User: What chemical problem does this site on Mpv17, a mitochondrial inner membrane protein from Dermanyssoidea mites, pose for a 67-residue minibinder?
Target: MAFVAKRYADLLRRHPWKTQLTTSGALMTTSDLICQNVIEKEKPYDPVRTARYFILGTCWVGPIIRKWYIFLDKKFPGQTKMEACKKVAVDQLIFAPPYLHGVLAFLSALEGKNVNTIVTRLREEGYKIVKAAWCYWPVSQLLNFYFIPLQYRFLYSSVIAVCWNVYFSWRANSCDPEIMLFPE
Starting binder: SLEEAIEKLFDLLDDLGDKMDAAEEAELNGDDDVEEKRQAAFEAFQKLFTYAKKQMPILAKELRKAQ

Co-folded model of the target and the binder:
């Protein structure tokens, strides 16, 4: 374990963006593979969907979260309980809602949806995903900001996010107009 | 179409990562060309997003037809 962590730390030091983008893409891919093959077992595997999640991880999730954690650490320096609580409050109340809506919009654009369809999807699903995130993320982010040094915060959250991203993949694809799995 | 699109996407991602690392390194060193490297990173992102937005729906339709 210590050897792998040291090797990863060396990669982070030499290629911080490339390493974190690749990590994000790989973990999003893993989450979609789990979703398609364990949760949605009755549907045939769609490798193009997995590719979209890899691109989502490398182009939206990775860059935005990395920049966000650097910004938070600059705005609220230190790892006291008070500073950690401030980071969690801003992260969950200000950052998460627009970030998650952007995730849906980015994914919908990769699916070839037009603007009207994307806006409708954001209106109908955006708040549901934000509410689910508020049930899942605040405690894990408090532990992240309080215990984890800045250079590893993205890796920590990405590992915790694997289960979240399985839920997100299931949620985002259960409302696909081409697949009417939930006639509501 | 096919694996060629995937190889192109990996190439574009690799280029984006290199450009973003170069821009960050220039910023930390205080180099005069920081803005130039940031623009290069932004252009790499635009290439990647434009290509992905165009190709993913096409590949999805081709996959569905093959089944």
């Amino acid at each position: 374990m210590a050897f792998v962590a040291k090797r990863y730390a060396d990669l982070l030091r030499r290629h911080p963006w490339k390493t974190q983008l690749t990590t994000s893409g790989a973990l999003m891919t893993t989450s979609d593979l789990i979703c398609q093959n364990v949760i949605e077992k009755e549907k045939p595997y769609d490798p193009v969907r997995t590719a979209r999640y890899f691109i989502l991880g490398t182009c939206w999730v990775g860059p935005i979260i990395r920049k966000w954690y650097i910004f938070l650490d600059k705005k609220f320096p230190g790892q006291t309980k008070m500073e950690a609580c401030k980071k969690v409050a801003v992260d969950q109340l200000i950052f998460a809602p627009p970030y998650l809506h952007g995730v849906l919009a980015f994914l919908s654009a990769l699916e070839g949806k037009n603007v009207n369809t994307i806006v409708t999807r954001l209106r109908e699903e955006g708040y549901k995903i934000v509410k689910a995130a508020w049930c899942y993320w605040p405690v894990s982010q408090l532990l992240n900001f309080y215990f984890i040094p800045l250079q590893y915060r993205f890796l920590y959250s990405s590992v915790i996010a694997v289960c979240w991203n399985v839920y997100f993949s299931w949620r985002a694809n259960s409302c696909d107009p081409e697949i009417m799995l939930f006639p509501e | 179409s096919l694996e060629e699109a995937i190889e192109k996407l990996f190439d574009l991602l690799d280029d984006l990562g290199d450009k973003m690392d170069a821009a960050e390194e220039a910023e930390l060193n205080g180099d005069d060309d920081v803005e130039e490297k940031r623009q290069a990173a932004f252009e790499a992102f635009q290439k990647l997003f434009t290509y992905a937005k165009k190709q993913m729906p096409i590949l999805a339709k081709e996959l569905r037809k093959a089944q």

Advisor: The site is mostly helical and mixes greasy side chains with charged ones, so a binder has to cover the former without stranding the latter. The starting design lays two helices across it. The first meets target W17, K18 and F54, and the second runs past target C59, I55 and V48. All structures and binding effects here are computed, not measured, and may be mistaken.

User: With that design as the reference, is the effect of R64N on affinity positive, negative or null?

Advisor: Null, as predicted. Binder position 64, on the second helix, makes no lasting contact with the target as either arginine or asparagine. The reference stays.

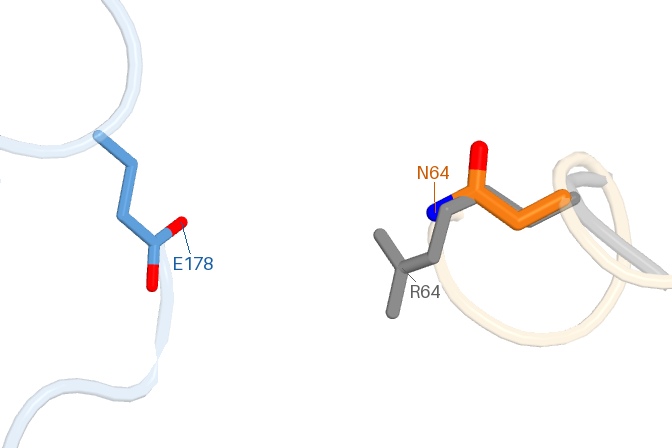
R64N near target E178, with the old side chain in gray, the new one in orange and target residues in blue. Each close-up shows one of several predicted models, with close polar atoms joined by dashes; the text goes by what most predictions agree on, which may be fewer bonds.

User: Is the R64A variant a stronger binder than the reference, or a weaker one?

Advisor: Neither; it is predicted to bind equivalently. Alanine also stays clear of the target, so neither charge nor length seems to matter here.

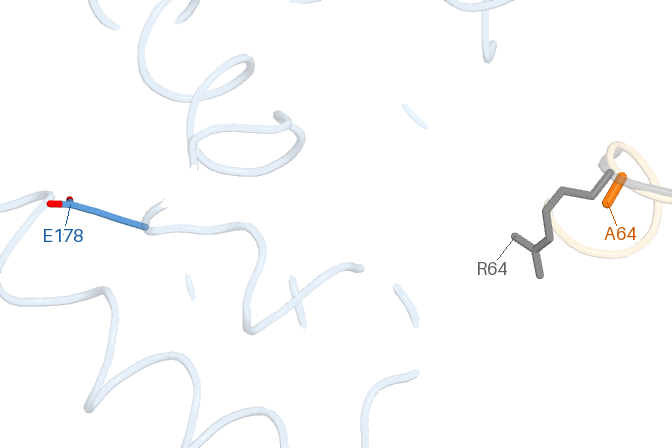
R64A, shown with target E178.

User: Suppose F45H is swapped in. Is that an upgrade for binding?

Advisor: Yes, a large predicted upgrade. Phenylalanine on the second helix simply rests against target C59. Histidine keeps that contact and adds a hydrogen bond to the C59 backbone, which probably explains the gain: the ring now supplies a polar partner as well as a surface. Elsewhere, binder L2 and L63 pick up target P47 and V48, respectively. This variant becomes the reference.

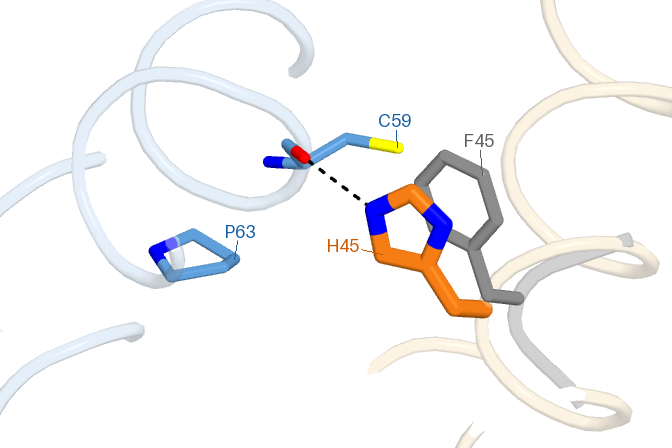
F45H beside target C59 and P63.

User: Is L2K+L13A+H45F an improvement or a regression?

Advisor: A predicted regression. Lysine at binder position 2 lets go of target P47, alanine at 13 loses leucine's contacts with target L21, F54 and T58, and phenylalanine at 45 gives up the backbone hydrogen bond. Undoing F45H likely costs something, but the shares cannot be separated. The reference is unchanged.

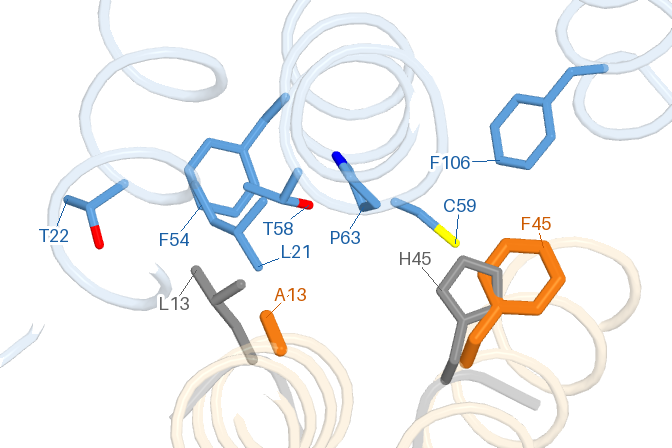
L13A+H45F among target L21, F54, T58 and C59.

User: Tighter or looser binding after E24D?

Advisor: Looser, in the prediction. On the first helix, glutamate hydrogen-bonds to target W17, lies against it, and forms a salt bridge with target R66. Aspartate keeps the polar links but loses the packing, suggesting that glutamate's extra methylene is useful. E24 stays.

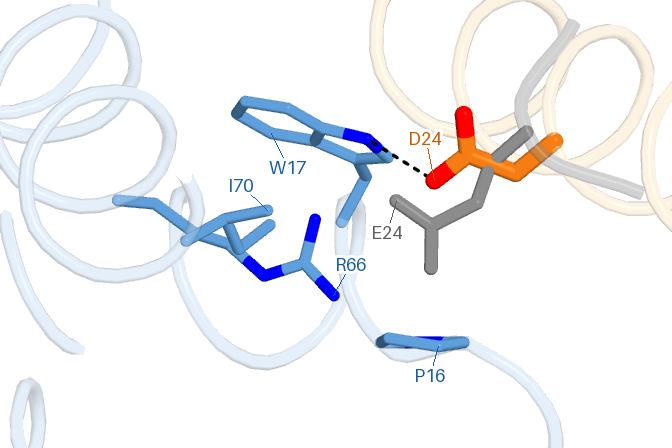
E24D with target W17 and R66.

User: What is the net effect of D14E on binding?

Advisor: No net effect is predicted. Either acid on the first helix forms a salt bridge with target K18. Glutamate loses aspartate's snug contact with that lysine, while binder D18 gains one. D14 is retained.

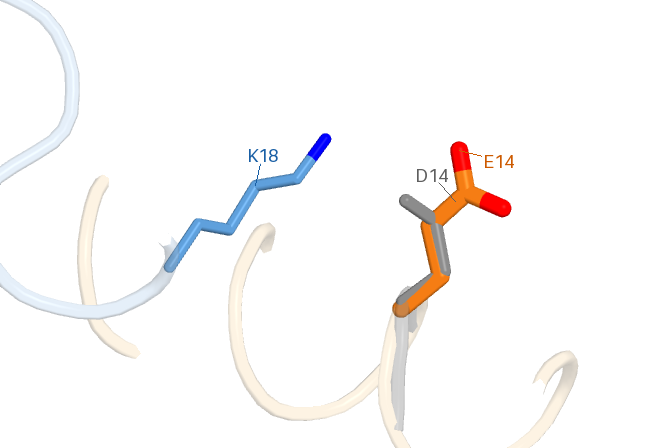
D14E next to target K18.

User: Is the effect of M20I+F49L+A60L positive, negative or null?

Advisor: Strongly negative by prediction, with no reliable binding arrangement emerging. In the reference, binder M20 leans on target W17, F49 spans target C59 and F106, and A60 grazes target V48 and R52. Lost aromatic surface or crowding could be responsible, but there are no new contacts to judge by. None is kept.

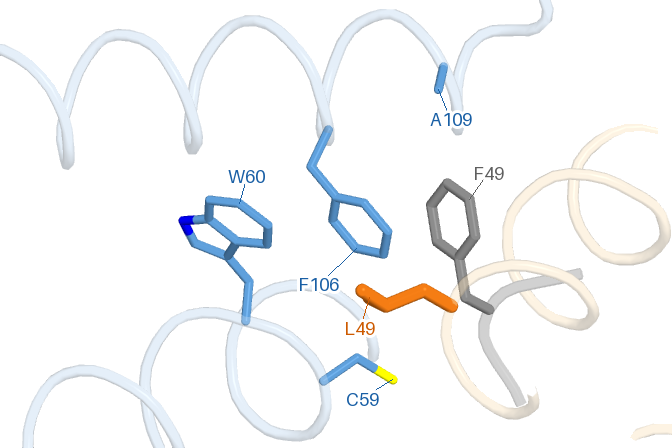
F49L with target C59, W60, F106 and A109.

User: Does F10L make a stronger binder or a weaker one?

Advisor: A stronger one, as modelled. Both side chains reach from the first helix to target F54, and the only other change is that binder D14 eases off target K18. The contacts do not explain the gain, though the smaller leucine may fit more comfortably. This is the new reference.

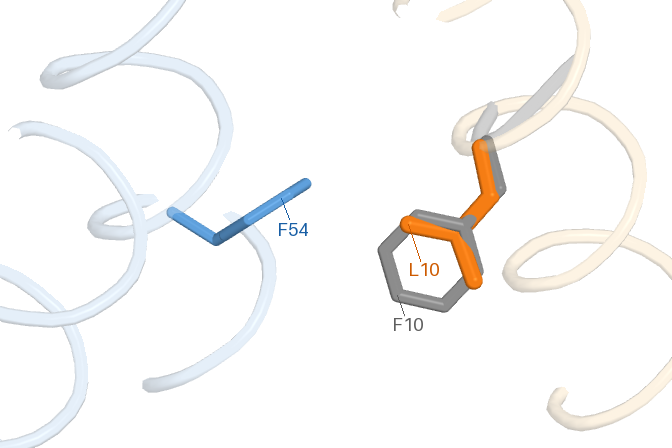
F10L against target F54.

User: Would swapping in L48I+P57M+A60Y be an upgrade?

Advisor: No, a large predicted downgrade, leaving no trustworthy model of the complex. In the reference, binder L48 touches target C59, P57 meets target L110, E111 and G112, and A60 sits at the edge of the interface. Both variants that enlarge A60 fare badly, hinting at limited room, but each carries other substitutions. The reference stands.

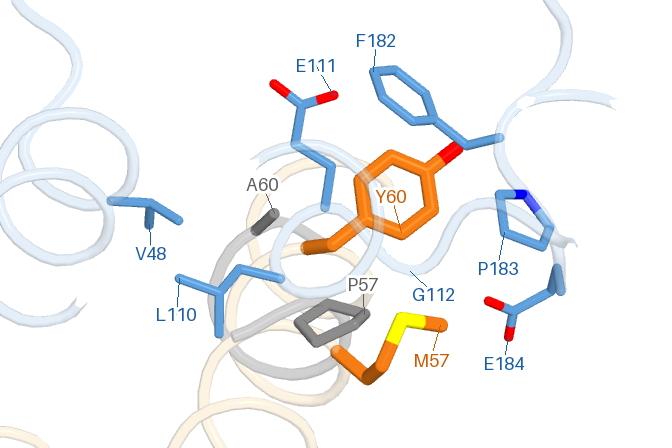
P57M+A60Y near target V48, L110, E111 and G112.

User: Is L2F+L13K+L59R an improvement or a regression?

Advisor: A predicted improvement. Phenylalanine at binder position 2 extends leucine's contact with target P47 to V48 and A51. Lysine at 13 loses target L21 but still lies along F54 and T58, and adds a hydrogen bond to target T22. Arginine at 59 touches target V48, as leucine does. Such long side chains can pack with their stems while keeping a polar tip.

Binder D14 loses its salt bridge to target K18, although D14 and D18 both settle against that lysine. No single substitution can take the credit, and all three enter the reference.

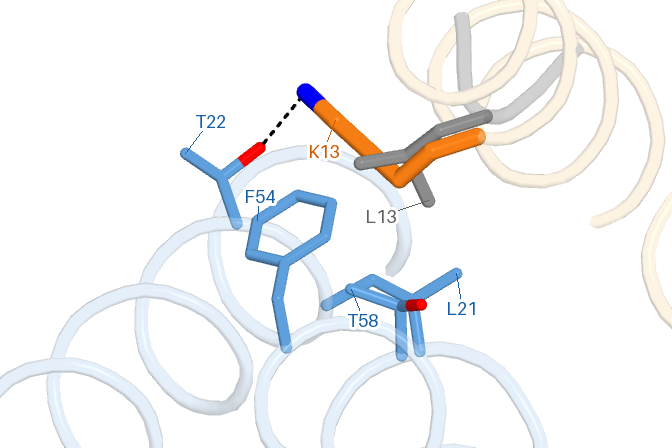
L13K among target L21, T22, F54 and T58.

User: Tighter or looser after F49Y?

Advisor: Neither, really, in the model. Tyrosine on the second helix covers target C59 and F106 just as phenylalanine does, and its hydroxyl adds no hydrogen bond to the target. F49 stays.

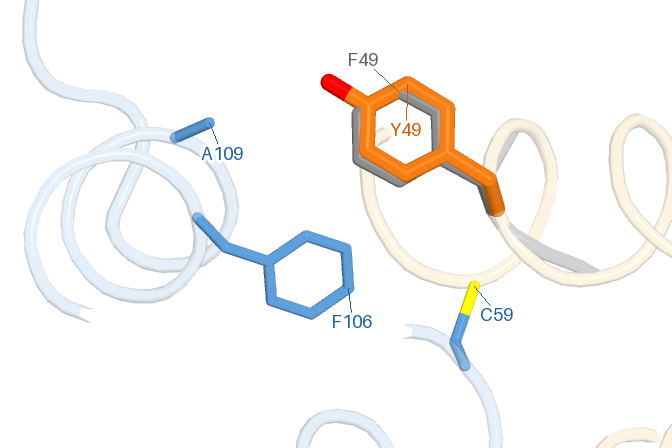
F49Y with target C59, F106 and A109.

User: What is the net effect of M20F?

Advisor: None is predicted. Methionine on the first helix touches target W17, and phenylalanine also reaches target L21 and P63. More contact need not mean better binding, and M20 is retained.

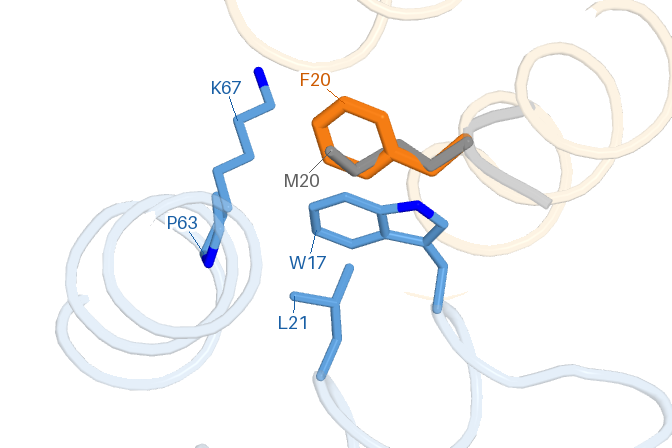
M20F near target W17, L21 and P63.

User: Is the effect of L63N positive, negative or null?

Advisor: Null, by prediction. Leucine, late in the second helix, lies across target D46, P47 and V48, whereas asparagine keeps only V48. Those outer contacts appear to contribute little, and the reference holds.

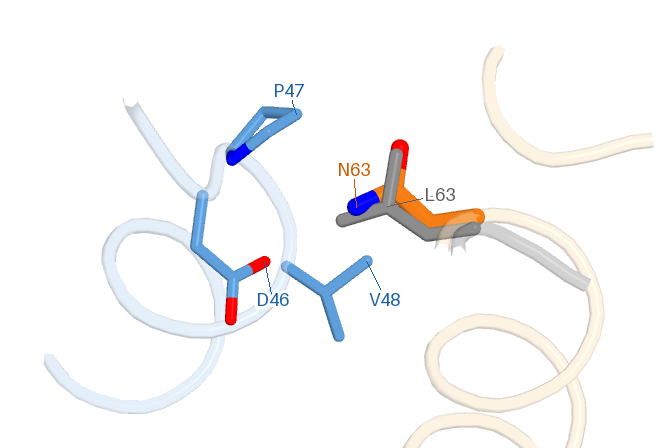
L63N beside target D46, P47 and V48.

User: Is F2L+K53M+Q67H stronger or weaker than the reference?

Advisor: It is predicted to be weaker. Leucine at binder position 2 keeps target P47 and V48 but loses A51. Methionine at 53 turns lysine's glancing contact into packing with target F106, A109 and L110, while histidine at 67 loses glutamine's faint touch on target P44 and Y45. Binder H45 also shifts its packing from target C59 to P63. That shift or the lost ring at position 2 might outweigh the new contacts, but neither is isolated. The reference stays.

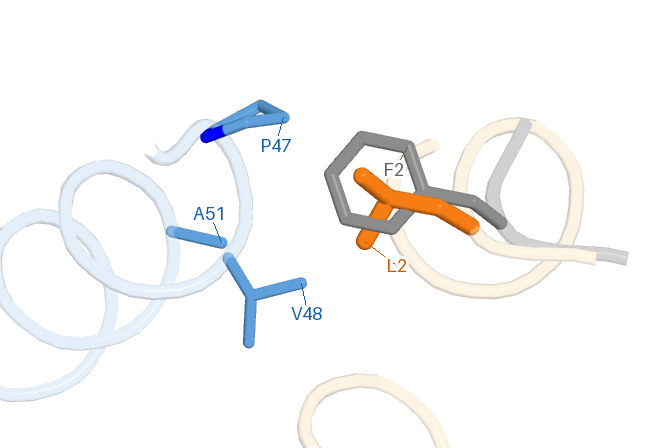
F2L with target P47, V48 and A51.

User: Suppose L63A goes in. Is that an upgrade?

Advisor: No, more of a wash in the prediction. Alanine gives up target D46 and P47 and only brushes V48. As with asparagine, losing leucine's bulk seems to cost little. L63 remains.

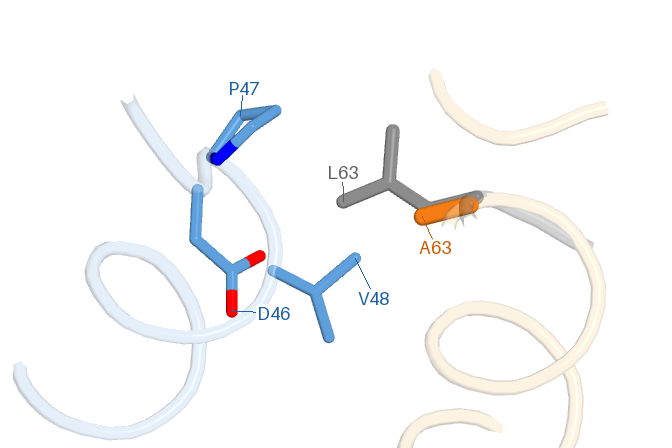
L63A beside target D46, P47 and V48.

User: Is A52L an improvement or a regression?

Advisor: A large predicted regression, with no dependable bound structure. Binder A52, in the middle of the second helix, sits directly against target I55. A methyl group probably fills the available space, so leucine would push the helices apart. Alanine stays.

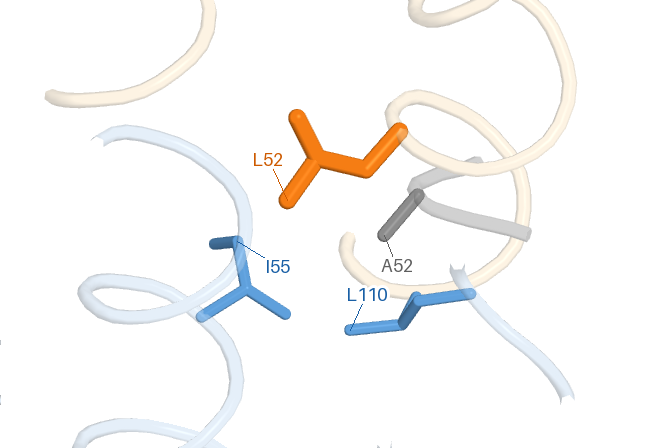
A52L with target I55 and L110.

User: Tighter or looser after F2Y?

Advisor: Neither, as computed. Tyrosine keeps target P47 and V48, loses A51, and hydrogen-bonds to the P47 backbone. Elsewhere, binder M56 gains target A51, while binder P57 and L63 lose target L110 and V48, respectively. These changes may offset one another, and either ring seems acceptable. F2 is kept.

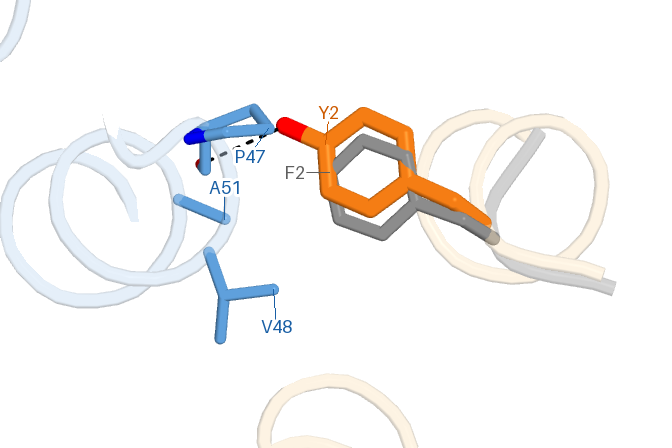
F2Y with target P47, V48 and A51.

User: What is the net effect of D14E+D21N+F49Y?

Advisor: A large predicted loss. Glutamate at binder position 14 trades packing for a salt bridge with target K18, and tyrosine at 49 keeps target F106 but loses C59. Binder D21 nestles against target H15 and W17 and hydrogen-bonds to the backbones of W17 and K18; asparagine loses the K18 bond.

A carboxylate suits the exposed backbone NH groups at the start of a helix, and the neutral amide is a poorer match. Since D14E and F49Y are each predicted to be neutral alone, D21N is the main suspect, though a combined effect is possible. The reference stands.

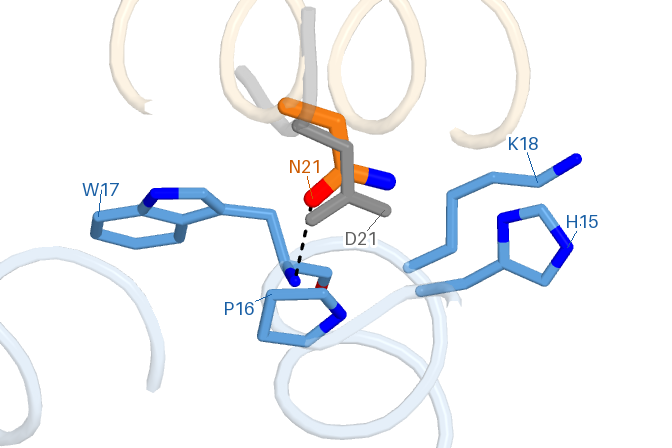
D21N beside target H15, P16, W17 and K18.

User: Which design comes out best overall?

Advisor: The one carrying L2F+F10L+L13K+F45H+L59R. It is predicted to bind far better than the starting design, with a confidently modelled interface.
Final binder: SFEEAIEKLLDLKDDLGDKMDAAEEAELNGDDDVEEKRQAAFEAHQKLFTYAKKQMPIRAKELRKAQ

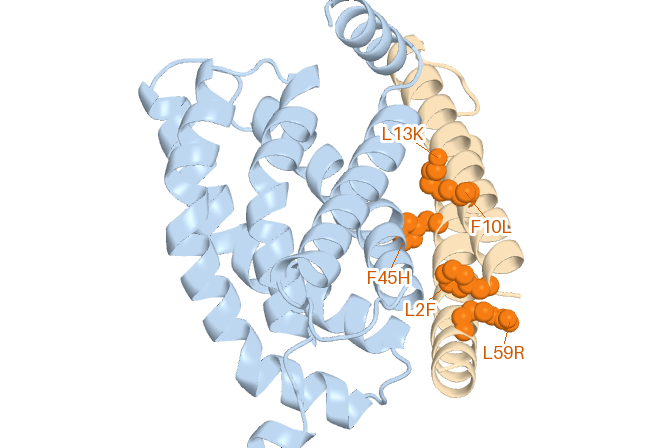
The whole final complex, with the target in pale blue, the binder in pale orange and side chains that differ from the start as orange spheres.

User: So what does this target want from a binder?

Advisor: The predictions favor a hydrophobic middle with well-placed polar partners around it. The clearest preferences are histidine at binder position 45, bonding to the target C59 backbone, a small alanine at 52 against target I55, and leucine over phenylalanine at 10 against target F54. Near target W17, they favor glutamate at binder position 24, which both packs and pairs with target R66, and probably aspartate at 21 for the backbone bonds.

An aromatic ring at binder position 2 over target P47 and V48, lysine at 13 reaching target T22, and arginine at 59 are supported as a group. Binder positions 63 and 64 look tolerant, and 14, 20 and 49 each accept a similar side chain when changed alone. The predictions argue against enlarging binder A52 or shortening E24 and, less certainly, against neutralizing D21 or adding bulk at A60.